The antibody Fv described here covered a surface made of helices, strands and their connecting loops on the NTF2 domain of a putative G3BP-like protein from Schizosaccharomyces pombe. All structures and changes in binding came from computation, and none from measurement.

Target sequence: IGWMFVQEYYTYLNKEPNRLHCFYTKKSTLIHGDEGESISLCHGQQEIHNKILDLDFQNCKVLISNVDSLASSNGGIVIQVLGEMSNKGKLSRKFAQTFFLAEQPNGYFVLNDIFRF

Starting Fv: VH: EVQLLESGGGLVQPGGSLRLSCAASGFTFSSYKMSWVRQAPGKGLEWVSSINKDGINTYYADSVKGRFTISRDNSKNTLYLQMNSLRAEDTAVYYCARYNGFGSIMQLFMDVWGQGTTVTVSS VL: QAVLTQPASLSASPGASASLTCTLRSGINVLDVYIYWYQQKPGSPPQYLLRYDSLDNKQQGSGVPSRFSGSKDASANAGILLISGLQSEDEADYYCMIYHDDSDVFGGGTKLTVL

Modelled complex:
């Protein structure tokens, strides 16, 4: 399950980043930044969409080194991804991204997303 | 062969109760989310309720909240719908359906449906 | 206002194309949702046809002919099911569905008649 989500998520990030917010709902929260950076949470699908657009992913290539997933409370799934990301053809940067997938009637959605370089 | 077979429908008076069952065969029942969808005579489809694979998370349409309870018994490969305080508006064919994602966990659709069981609520 | 609106009926000739619309309520953007389509023939349960989000994120149901396809019309805020090369067996009720507000929501359905 964790690998299926990760493959789908980063495929969207590479091919259709302007649609990535569809993985989230109005209940979702997101943090995206550098190690040690002081940043505010994005709350809800609209703020998350705007944040993703501001990140300006263009031909972003992702190399995954690790995917770990653990079953959690209420049928949720914690997923941790370690990898490297190269946006706009620039040098790759290592990152860690942690997802919490929560259930809804028609599947999972990303409830929490924490990304750090 | 993947099959879903509903039972337990019938005629009941308003305010009464009825328990629907859905027997699953031909697949690993405990690995799939399940739903109930109903269709009133001559009307369209209305989603009623969904349940996750281990039975922890349940979801209900507003029209049935507080009156209907979805449950499952994975040891018996059976999905249930307990219907209480029935109303004339609950008259419908009730379908049991299985969710599938075809490689997605976020875009589930109902790939296998039973033949349905008819519930009639009338005085 | 209903979440999804479908015309009650549509007629088309064999061999022609039918374009079935599923219009979303104001406040829900068709570009932000997956559109699911189901077919129901008289006396039978519904059958899944396809889901559509974009050209790069779509999926055809098992055994569903390629003449069934999905699309979106952003200016009309609508999902579209296109059925080309209509056959008499395509005469059925067609339902669109989206996930909205913690619910699976179906449209009212369109009865397609092939004359």
């Amino acid at each position: 399950i964790g690998w299926m989500f990760v493959q789908e998520y980063y495929t969207y990030l590479n091919k259709e980043p302007n649609r990535l917010h569809c993985f989230y709902t109005k209940k979702s929260t997101l943090i995206h930044g550098d190690e040690g950076e002081s940043i505010s949470l994005c709350h809800g699908q609209q703020e998350i969409h705007n944040k993703i657009l501001d990140l300006d992913f263009q031909n972003c290539k992702v190399l995954i080194s690790n995917v770990d997933s653990l079953a959690s409370s209420n049928g949720g799934i914690v997923i941790q991804v370690l990898g490297e990301m190269s946006n706009k053809g620039k040098l790759s940067r290592k990152f860690a991204q942690t997802f919490f997938l929560a259930e809804q009637p028609n599947g999972y959605f990303v409830l929490n997303d924490i990304f750090r370089f | 062969e993947v099959q879903l077979l509903e039972s337990g429908g019938g005629l009941v008076q308003p305010g009464g109760s009825l328990r629907l069952s859905c027997a699953a065969s031909g697949f690993t029942f405990s690995s799939y989310k399940m739903s109930w969808v109903r269709q009133a005579p001559g009307k369209g489809l209305e989603w009623v309720s969904s349940i996750n694979k281990d039975g922890i998370n349940t979801y209900y349409a507003d029209s049935v909240k507080g009156r209907f309870t979805i449950s499952r018994d994975n040891s018996k490969n059976t999905l249930y719908l307990q219907m209480n305080s029935l109303r004339a508006e609950d008259t419908a064919v009730y379908y049991c359906a299985r969710y599938n994602g075809f490689g997605s966990i976020m875009q589930l659709f109902m790939d296998v449906w039973g033949q349905g069981t008819t519930v009639t609520v009338s005085s | 206002q209903a979440v999804l609106t479908q015309p009650a009926s549509l007629s088309a000739s064999p061999g022609a194309s039918a374009s079935l619309t599923c219009t979303l309520r104001s406040g829900i953007n068709v570009l932000d949702v997956y559109i699911y389509w189901y077919q129901q023939k008289p006396g039978s349960p519904p059958q899944y046809l396809l889901r559509y989000d974009s050209l790069d994120n779509k999926q055809q149901g098992s055994g569903v002919p390629s003449r069934f396809s999905g699309s979106k019309d952003a200016s009309a805020n609508a999902g579209i099911l296109l059925i080309s090369g209509l056959q008499s067996e395509d005469e059925a009720d067609y339902y669109c569905m989206i996930y909205h507000d913690d619910s699976d929501v179906f449209g009212g359905g369109t009865k397609l008649t092939v004359l």

Each design was built on the best one so far, called the working design, and compared with it. Binder residues carry the label VH or VL, and unlabelled residues belong to the target. Numbering runs sequentially along each chain.

## Design 1: VL D101Q

Set against the starting Fv, VL D101Q was predicted to be slightly worse. The mutation replaced a negative charge in CDR-L3 with a longer, neutral amide. Neither version could be placed reliably on the target, so no contact explained the difference, and the aspartate stayed.

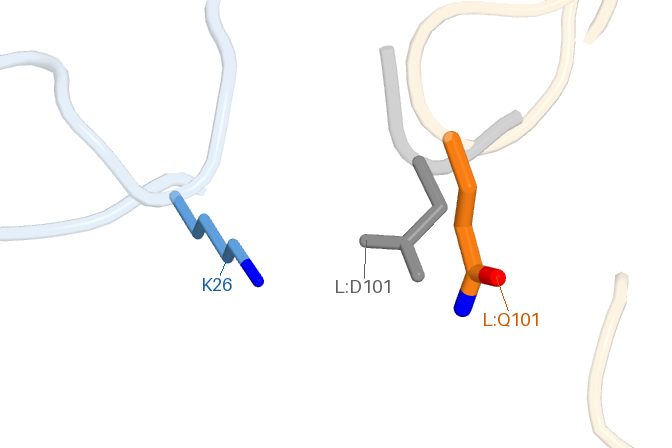
VL D101Q near Lys26, with the old side chain in gray, the new one in orange and the target in blue. In every panel, a dashed line is a polar contact in that particular model; the text counts only contacts that most of the models share.

## Design 2: VH N57T and VL D32E

The predicted effect of VH N57T with VL D32E was unfavorable for binding. The pair put a branched threonine in CDR-H2 and lengthened an acidic side chain in CDR-L1. The binding geometry remained uncertain, and neither mutation could be blamed alone. Both were dropped.

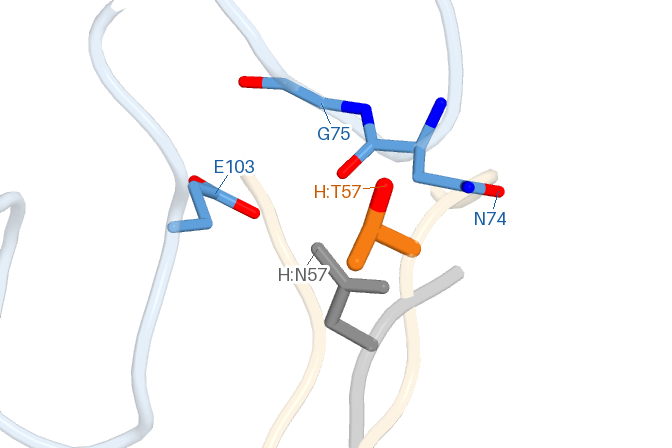
VH N57T beside target Asn74, Gly75 and Glu103.

## Design 3: VL D56Y

VL D56Y yielded a binder predicted to grip the target far more firmly. The Fv now took up a defined position, with VL Tyr56 of CDR-L2 resting against Glu16. An aspartate there may have been repelled by the glutamate, whereas tyrosine offered a broad, uncharged surface. This became the working design.

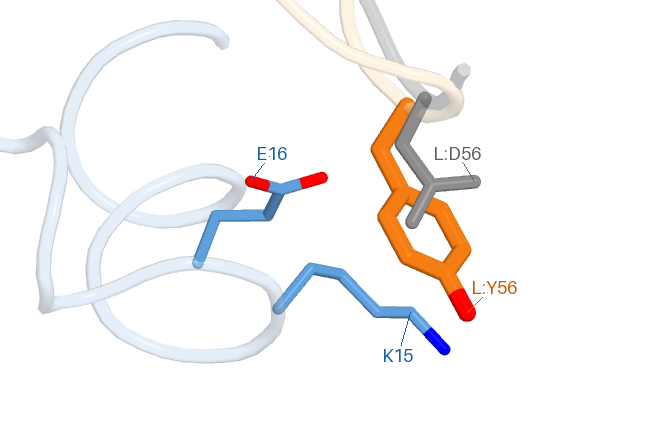
VL D56Y beside target Lys15 and Glu16.

## Design 4: VL D53F and VL N57S

With VL D53F and VL N57S in CDR-L2, modelled binding held about steady. VL Phe53 exchanged the aspartate's hydrogen bond to Tyr12 for packing against Tyr12, Arg19 and Cys22, while VL Ser57 bonded to Tyr12 as the asparagine had. Elsewhere, VH gained hydrogen bonds to the target backbone, but VL Asp101 lost a salt bridge with Lys26. Gains and losses may have cancelled, and the pair was not kept.

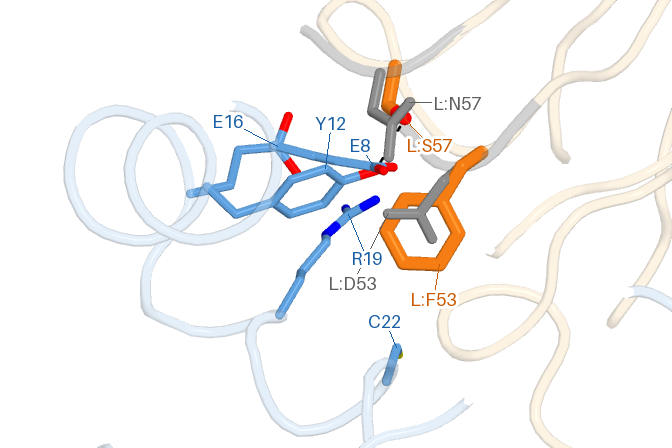
VL D53F and VL N57S among target Glu8, Tyr12, Glu16, Arg19 and Cys22.

## Design 5: VL Y99F

Compared with the working design, VL Y99F was computed to be roughly equivalent. Removing this CDR-L3 hydroxyl cost a hydrogen bond to Gln104, but the ring still lay against Gln104, Pro105 and Asn106, suggesting that packing was its main contribution. VH Lys33 also lost its salt bridge with Glu103 and met Pro105. The working design was unchanged.

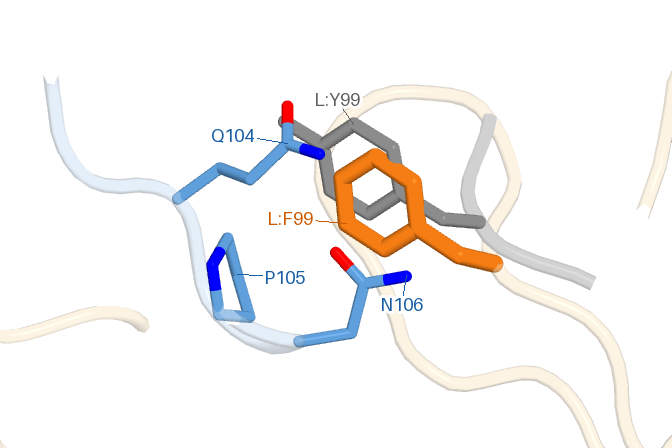
VL Y99F beside target Gln104, Pro105 and Asn106.

## Design 6: VH M106F

The computed effect of VH M106F was probably unfavorable. In CDR-H3, VH Met106 sat among the aromatic side chains of Phe5, Phe23, Tyr108 and Phe109. Phenylalanine kept these neighbours and reached Leu101 too, although VL Tyr34 lost touch with Cys22. A flexible methionine may have fitted the cluster better than a rigid ring, and it was retained.

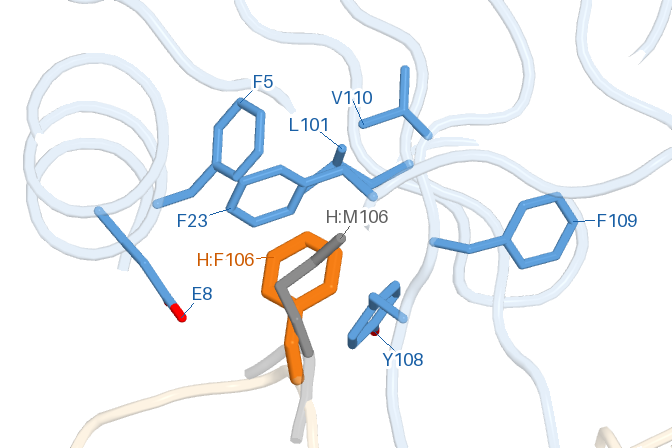
VH M106F among target residues including Phe5, Phe23, Leu101, Tyr108 and Phe109.

## Design 7: VH S104M

VH S104M gave a binder expected to hold the target less firmly. VH Ser104 in CDR-H3 had formed a hydrogen bond to Glu8, which methionine could only lean against. Glu8 also lost its bond from VH Gln107 and gained one from VL Tyr34. A small hydroxyl probably suited the carboxylate better than a long nonpolar chain, and serine stayed.

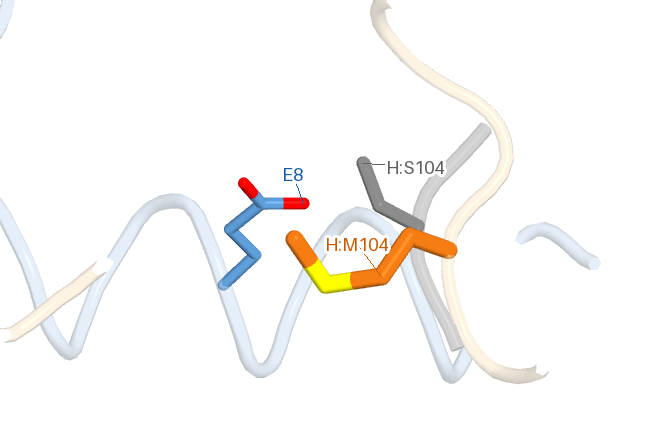
VH S104M beside target Glu8.

## Design 8: VH G103N and VL D53F

When VH G103N and VL D53F were tried together, predicted binding rose. VH Gly103 in CDR-H3 had only grazed Met4, and the asparagine lightly brushed Met4 and Glu8. VL Phe53 gave up hydrogen bonds to Tyr12 and Arg19 and spread its ring across those residues and Cys22. This comparison alone could not divide the credit, and both mutations entered the working design.

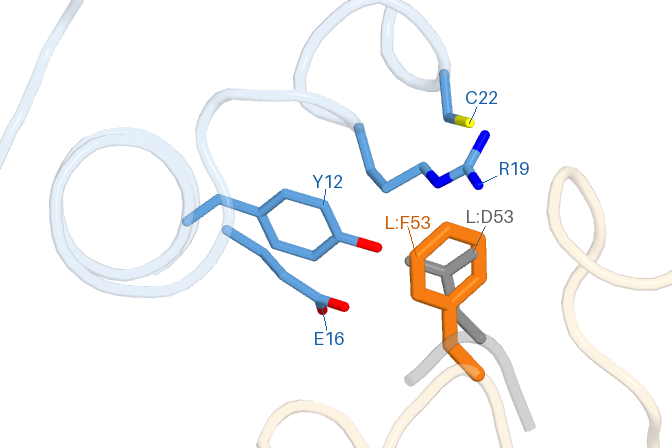
VL D53F among target Tyr12, Glu16, Arg19 and Cys22.

## Design 9: VL D32N

Against the new working design, VL D32N was probably worse in the prediction. VL Asp32 in CDR-L1 had made a salt bridge with Arg19. Asparagine, similar in size but neutral, formed a hydrogen bond instead and touched Cys22. These contacts may not have repaid the lost charge attraction, and the mutation was set aside.

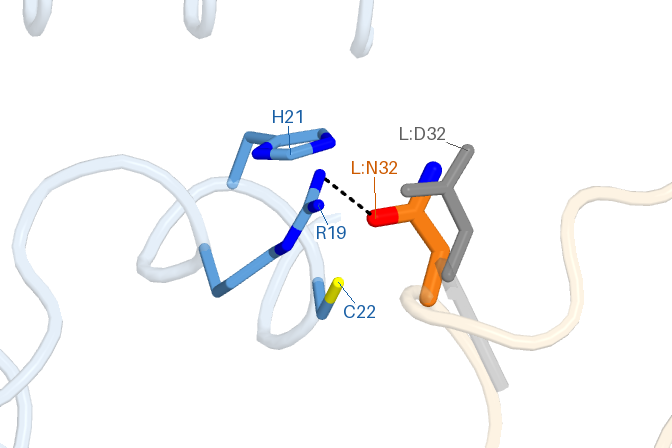
VL D32N beside target Arg19, His21 and Cys22.

## Design 10: VH N103W

VH N103W had an unfavorable effect on modelled binding. Despite its size, the tryptophan only skimmed Met4 and no longer reached Glu8. Some contacts formed elsewhere, but VH Ile105 parted from Phe5 and VL Tyr56 from Lys15. The bulky ring may have disturbed the fit without finding a pocket of its own. Asparagine was kept.

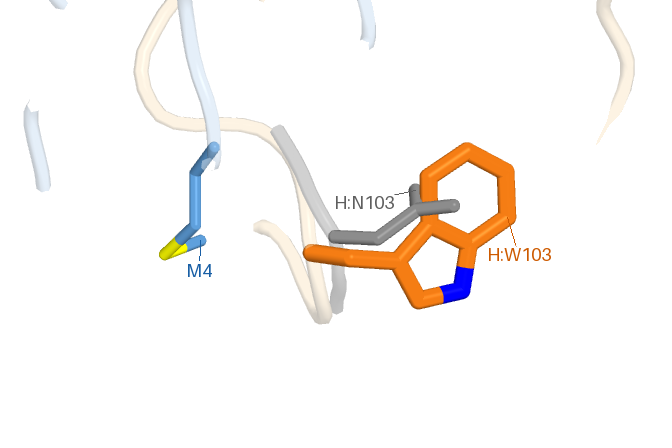
VH N103W near target Met4.

## Design 11: VL F53Y

VL F53Y produced a binder predicted to grip about as firmly as the working design. Tyrosine preserved the packing against Tyr12, Arg19 and Cys22 and added a hydrogen bond to the Arg19 backbone. Such a bond often gains little because it replaces bonds to water, which may have applied here. Phenylalanine remained.

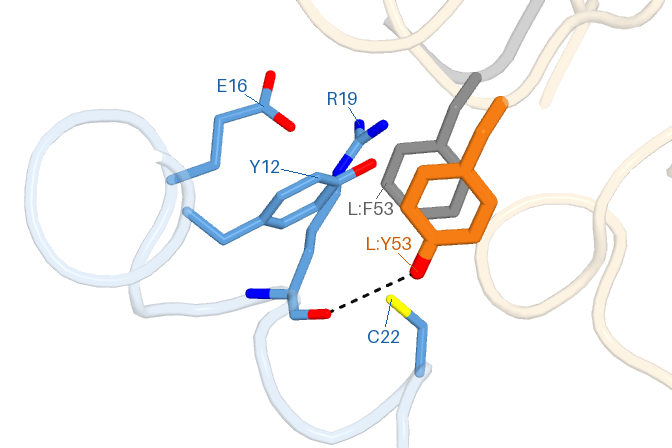
VL F53Y among target Tyr12, Glu16, Arg19 and Cys22.

## Design 12: VL F53D

With the reversion VL F53D, computed binding stayed about level. Aspartate replaced the ring's packing with a hydrogen bond to Tyr12 and a salt bridge with Arg19, but lay near the like charge of Glu16. The working design kept phenylalanine.

This variant differed from design 3 only by VH G103N, which pointed to that mutation as the main source of the gain in design 8. Its faint contacts did not explain why.

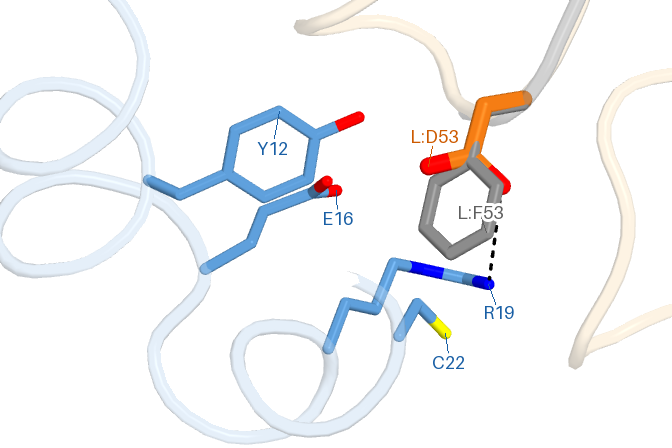
VL F53D among target Tyr12, Glu16, Arg19 and Cys22.

## Design 13: VL S54R

Relative to the working design, VL S54R was predicted to be far worse. VL Ser54 in CDR-L2 had formed a hydrogen bond to Glu16, and with arginine the Fv no longer had a reliable placement. Although arginine can pair with glutamate, it may have been too large here or been repelled by nearby Arg19. The mutation was discarded.

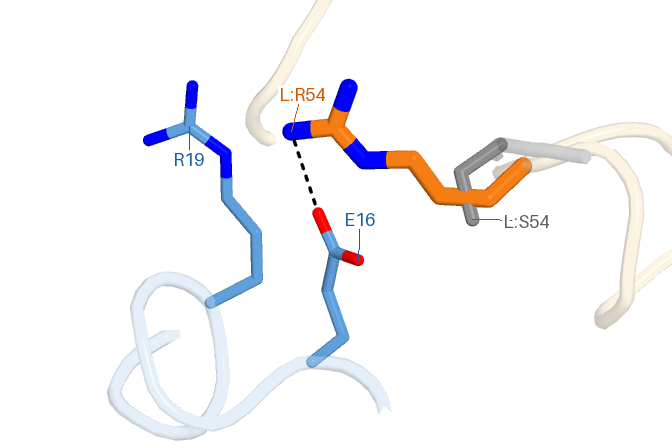
VL S54R near target Glu16 and Arg19.

## Design 14: VL Y99F

The predicted effect of VL Y99F, now made on design 8, was slightly favorable. Both rings lay against Gln104, Pro105 and Asn106, but here the tyrosine had no hydrogen bond to Gln104 to lose. Shedding a hydroxyl with no target partner may explain why the outcome differed from design 5. The mutation was carried forward.

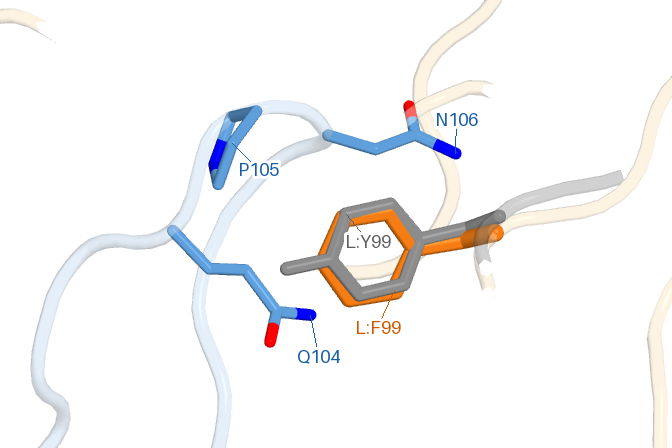
VL Y99F with target Gln104, Pro105 and Asn106.

## Design 15: VL N57S

VL N57S yielded a binder expected to grip slightly more firmly. VL Asn57 had rested against Tyr12 while bonding to Glu16, whereas serine both touched Tyr12 and bonded to it. In design 4 the asparagine being replaced already made that bond, perhaps leaving serine less to add. VL Ser57 joined the working design.

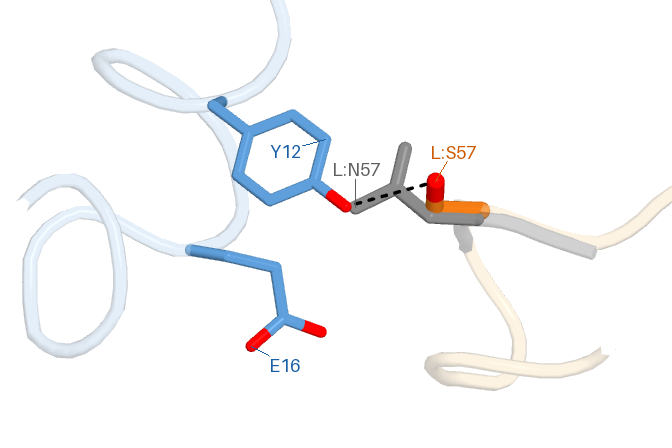
VL N57S beside target Tyr12 and Glu16.

## Design 16: VL F99Y

When VL F99Y restored the hydroxyl, binding dropped in the model. The ring kept its packing and regained the hydrogen bond to Gln104, and VL Tyr36 formed one to Asn106. These added contacts did not explain the loss, although drawing polar groups out of water may have cost more than the bonds returned. Phenylalanine stayed.

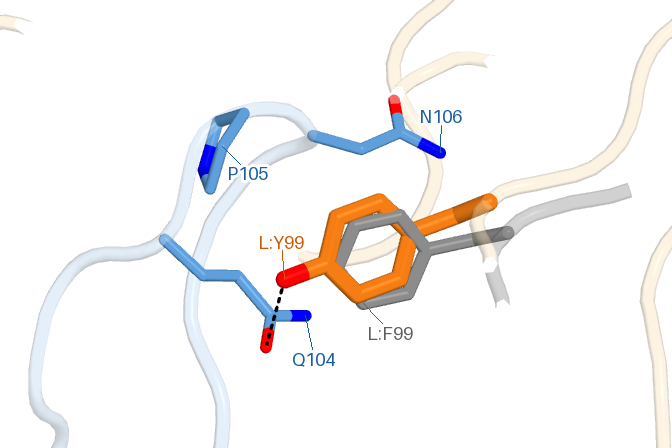
VL F99Y beside target Gln104, Pro105 and Asn106.

## Design 17: VH F102G

Set against the working design, VH F102G was predicted to be about equivalent. This CDR-H3 position made only glancing contact with Met4, with or without its ring, so the side chain apparently contributed little. Nearby, VH Ile105 lost contact with Ile1 and VH Met106 reached Glu8. The mutation was not adopted.

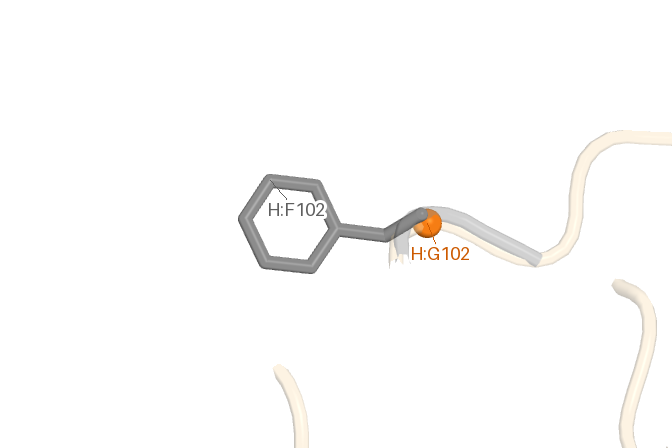
VH F102G, with no target residue close enough to be drawn.

## Design 18: VH K33S and VL D32H

The combined effect of VH K33S and VL D32H was computed to be roughly neutral. In CDR-H1, VH Lys33 had made a salt bridge with Glu103 and a hydrogen bond to the Gln104 backbone, whereas serine made no lasting contact. VL His32 lay against His21, where the aspartate had touched Cys22. New hydrogen bonds from VH Gln107 to the backbones of Cys22 and Asn106 may have offset the losses. Neither mutation was kept.

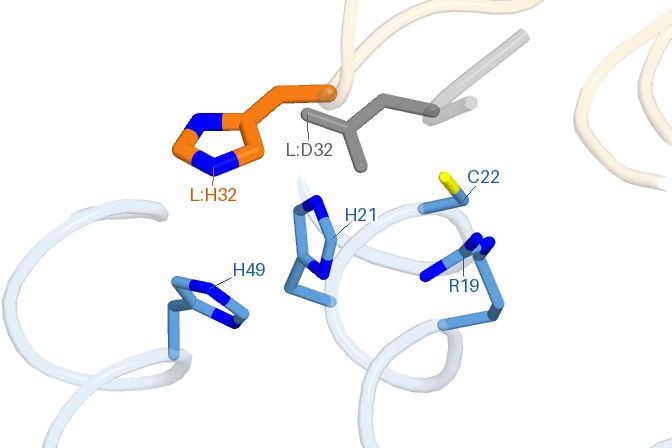
VL D32H near target Arg19, His21, Cys22 and His49.

## What the predictions favored

Design 15 was the best of the series, carrying VH G103N together with VL D53F, D56Y, N57S and Y99F. It was predicted to bind far better than the starting Fv, with moderate confidence in its modelled interface.

Final Fv: VH: EVQLLESGGGLVQPGGSLRLSCAASGFTFSSYKMSWVRQAPGKGLEWVSSINKDGINTYYADSVKGRFTISRDNSKNTLYLQMNSLRAEDTAVYYCARYNGFNSIMQLFMDVWGQGTTVTVSS VL: QAVLTQPASLSASPGASASLTCTLRSGINVLDVYIYWYQQKPGSPPQYLLRYFSLYSKQQGSGVPSRFSGSKDASANAGILLISGLQSEDEADYYCMIFHDDSDVFGGGTKLTVL

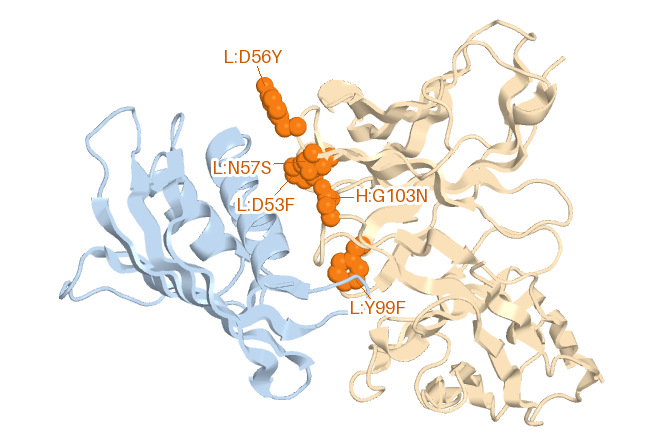
The final complex, with the target in pale blue, the binder in pale orange and the side chains that differ from the start as orange spheres.

The largest predicted effects arose in CDR-L2, facing Tyr12, Lys15, Glu16 and Arg19. There the predictions favored tyrosine over aspartate at VL 56, a small hydrogen-bonding serine at VL 54 and, slightly, serine at VL 57. VL 53 accepted either an aromatic ring or aspartate.

CDR-H3 supplied the hydrophobic centre, with VH Ile105 and VH Met106 against Phe5, Tyr108 and their neighbours. The models favored serine at VH 104 beside Glu8, asparagine at VH 103 and probably the flexible methionine at VH 106. The target loop around Pro105 met the aromatic VH Trp47, VH Tyr59 and VL Phe99, the last preferred without a hydroxyl in the later designs. Glu103 had polar partners in VH Lys33, VH Asn52 and VH Asn57, although the lysine was replaceable in a paired mutation.

The predictions argued most strongly against arginine at VL 54 and aspartate at VL 56, and also against bulky side chains at VH 103 and VH 104. They favored side chains matched to the local space and charge, and an extra contact or hydrogen bond did not by itself mean better predicted binding.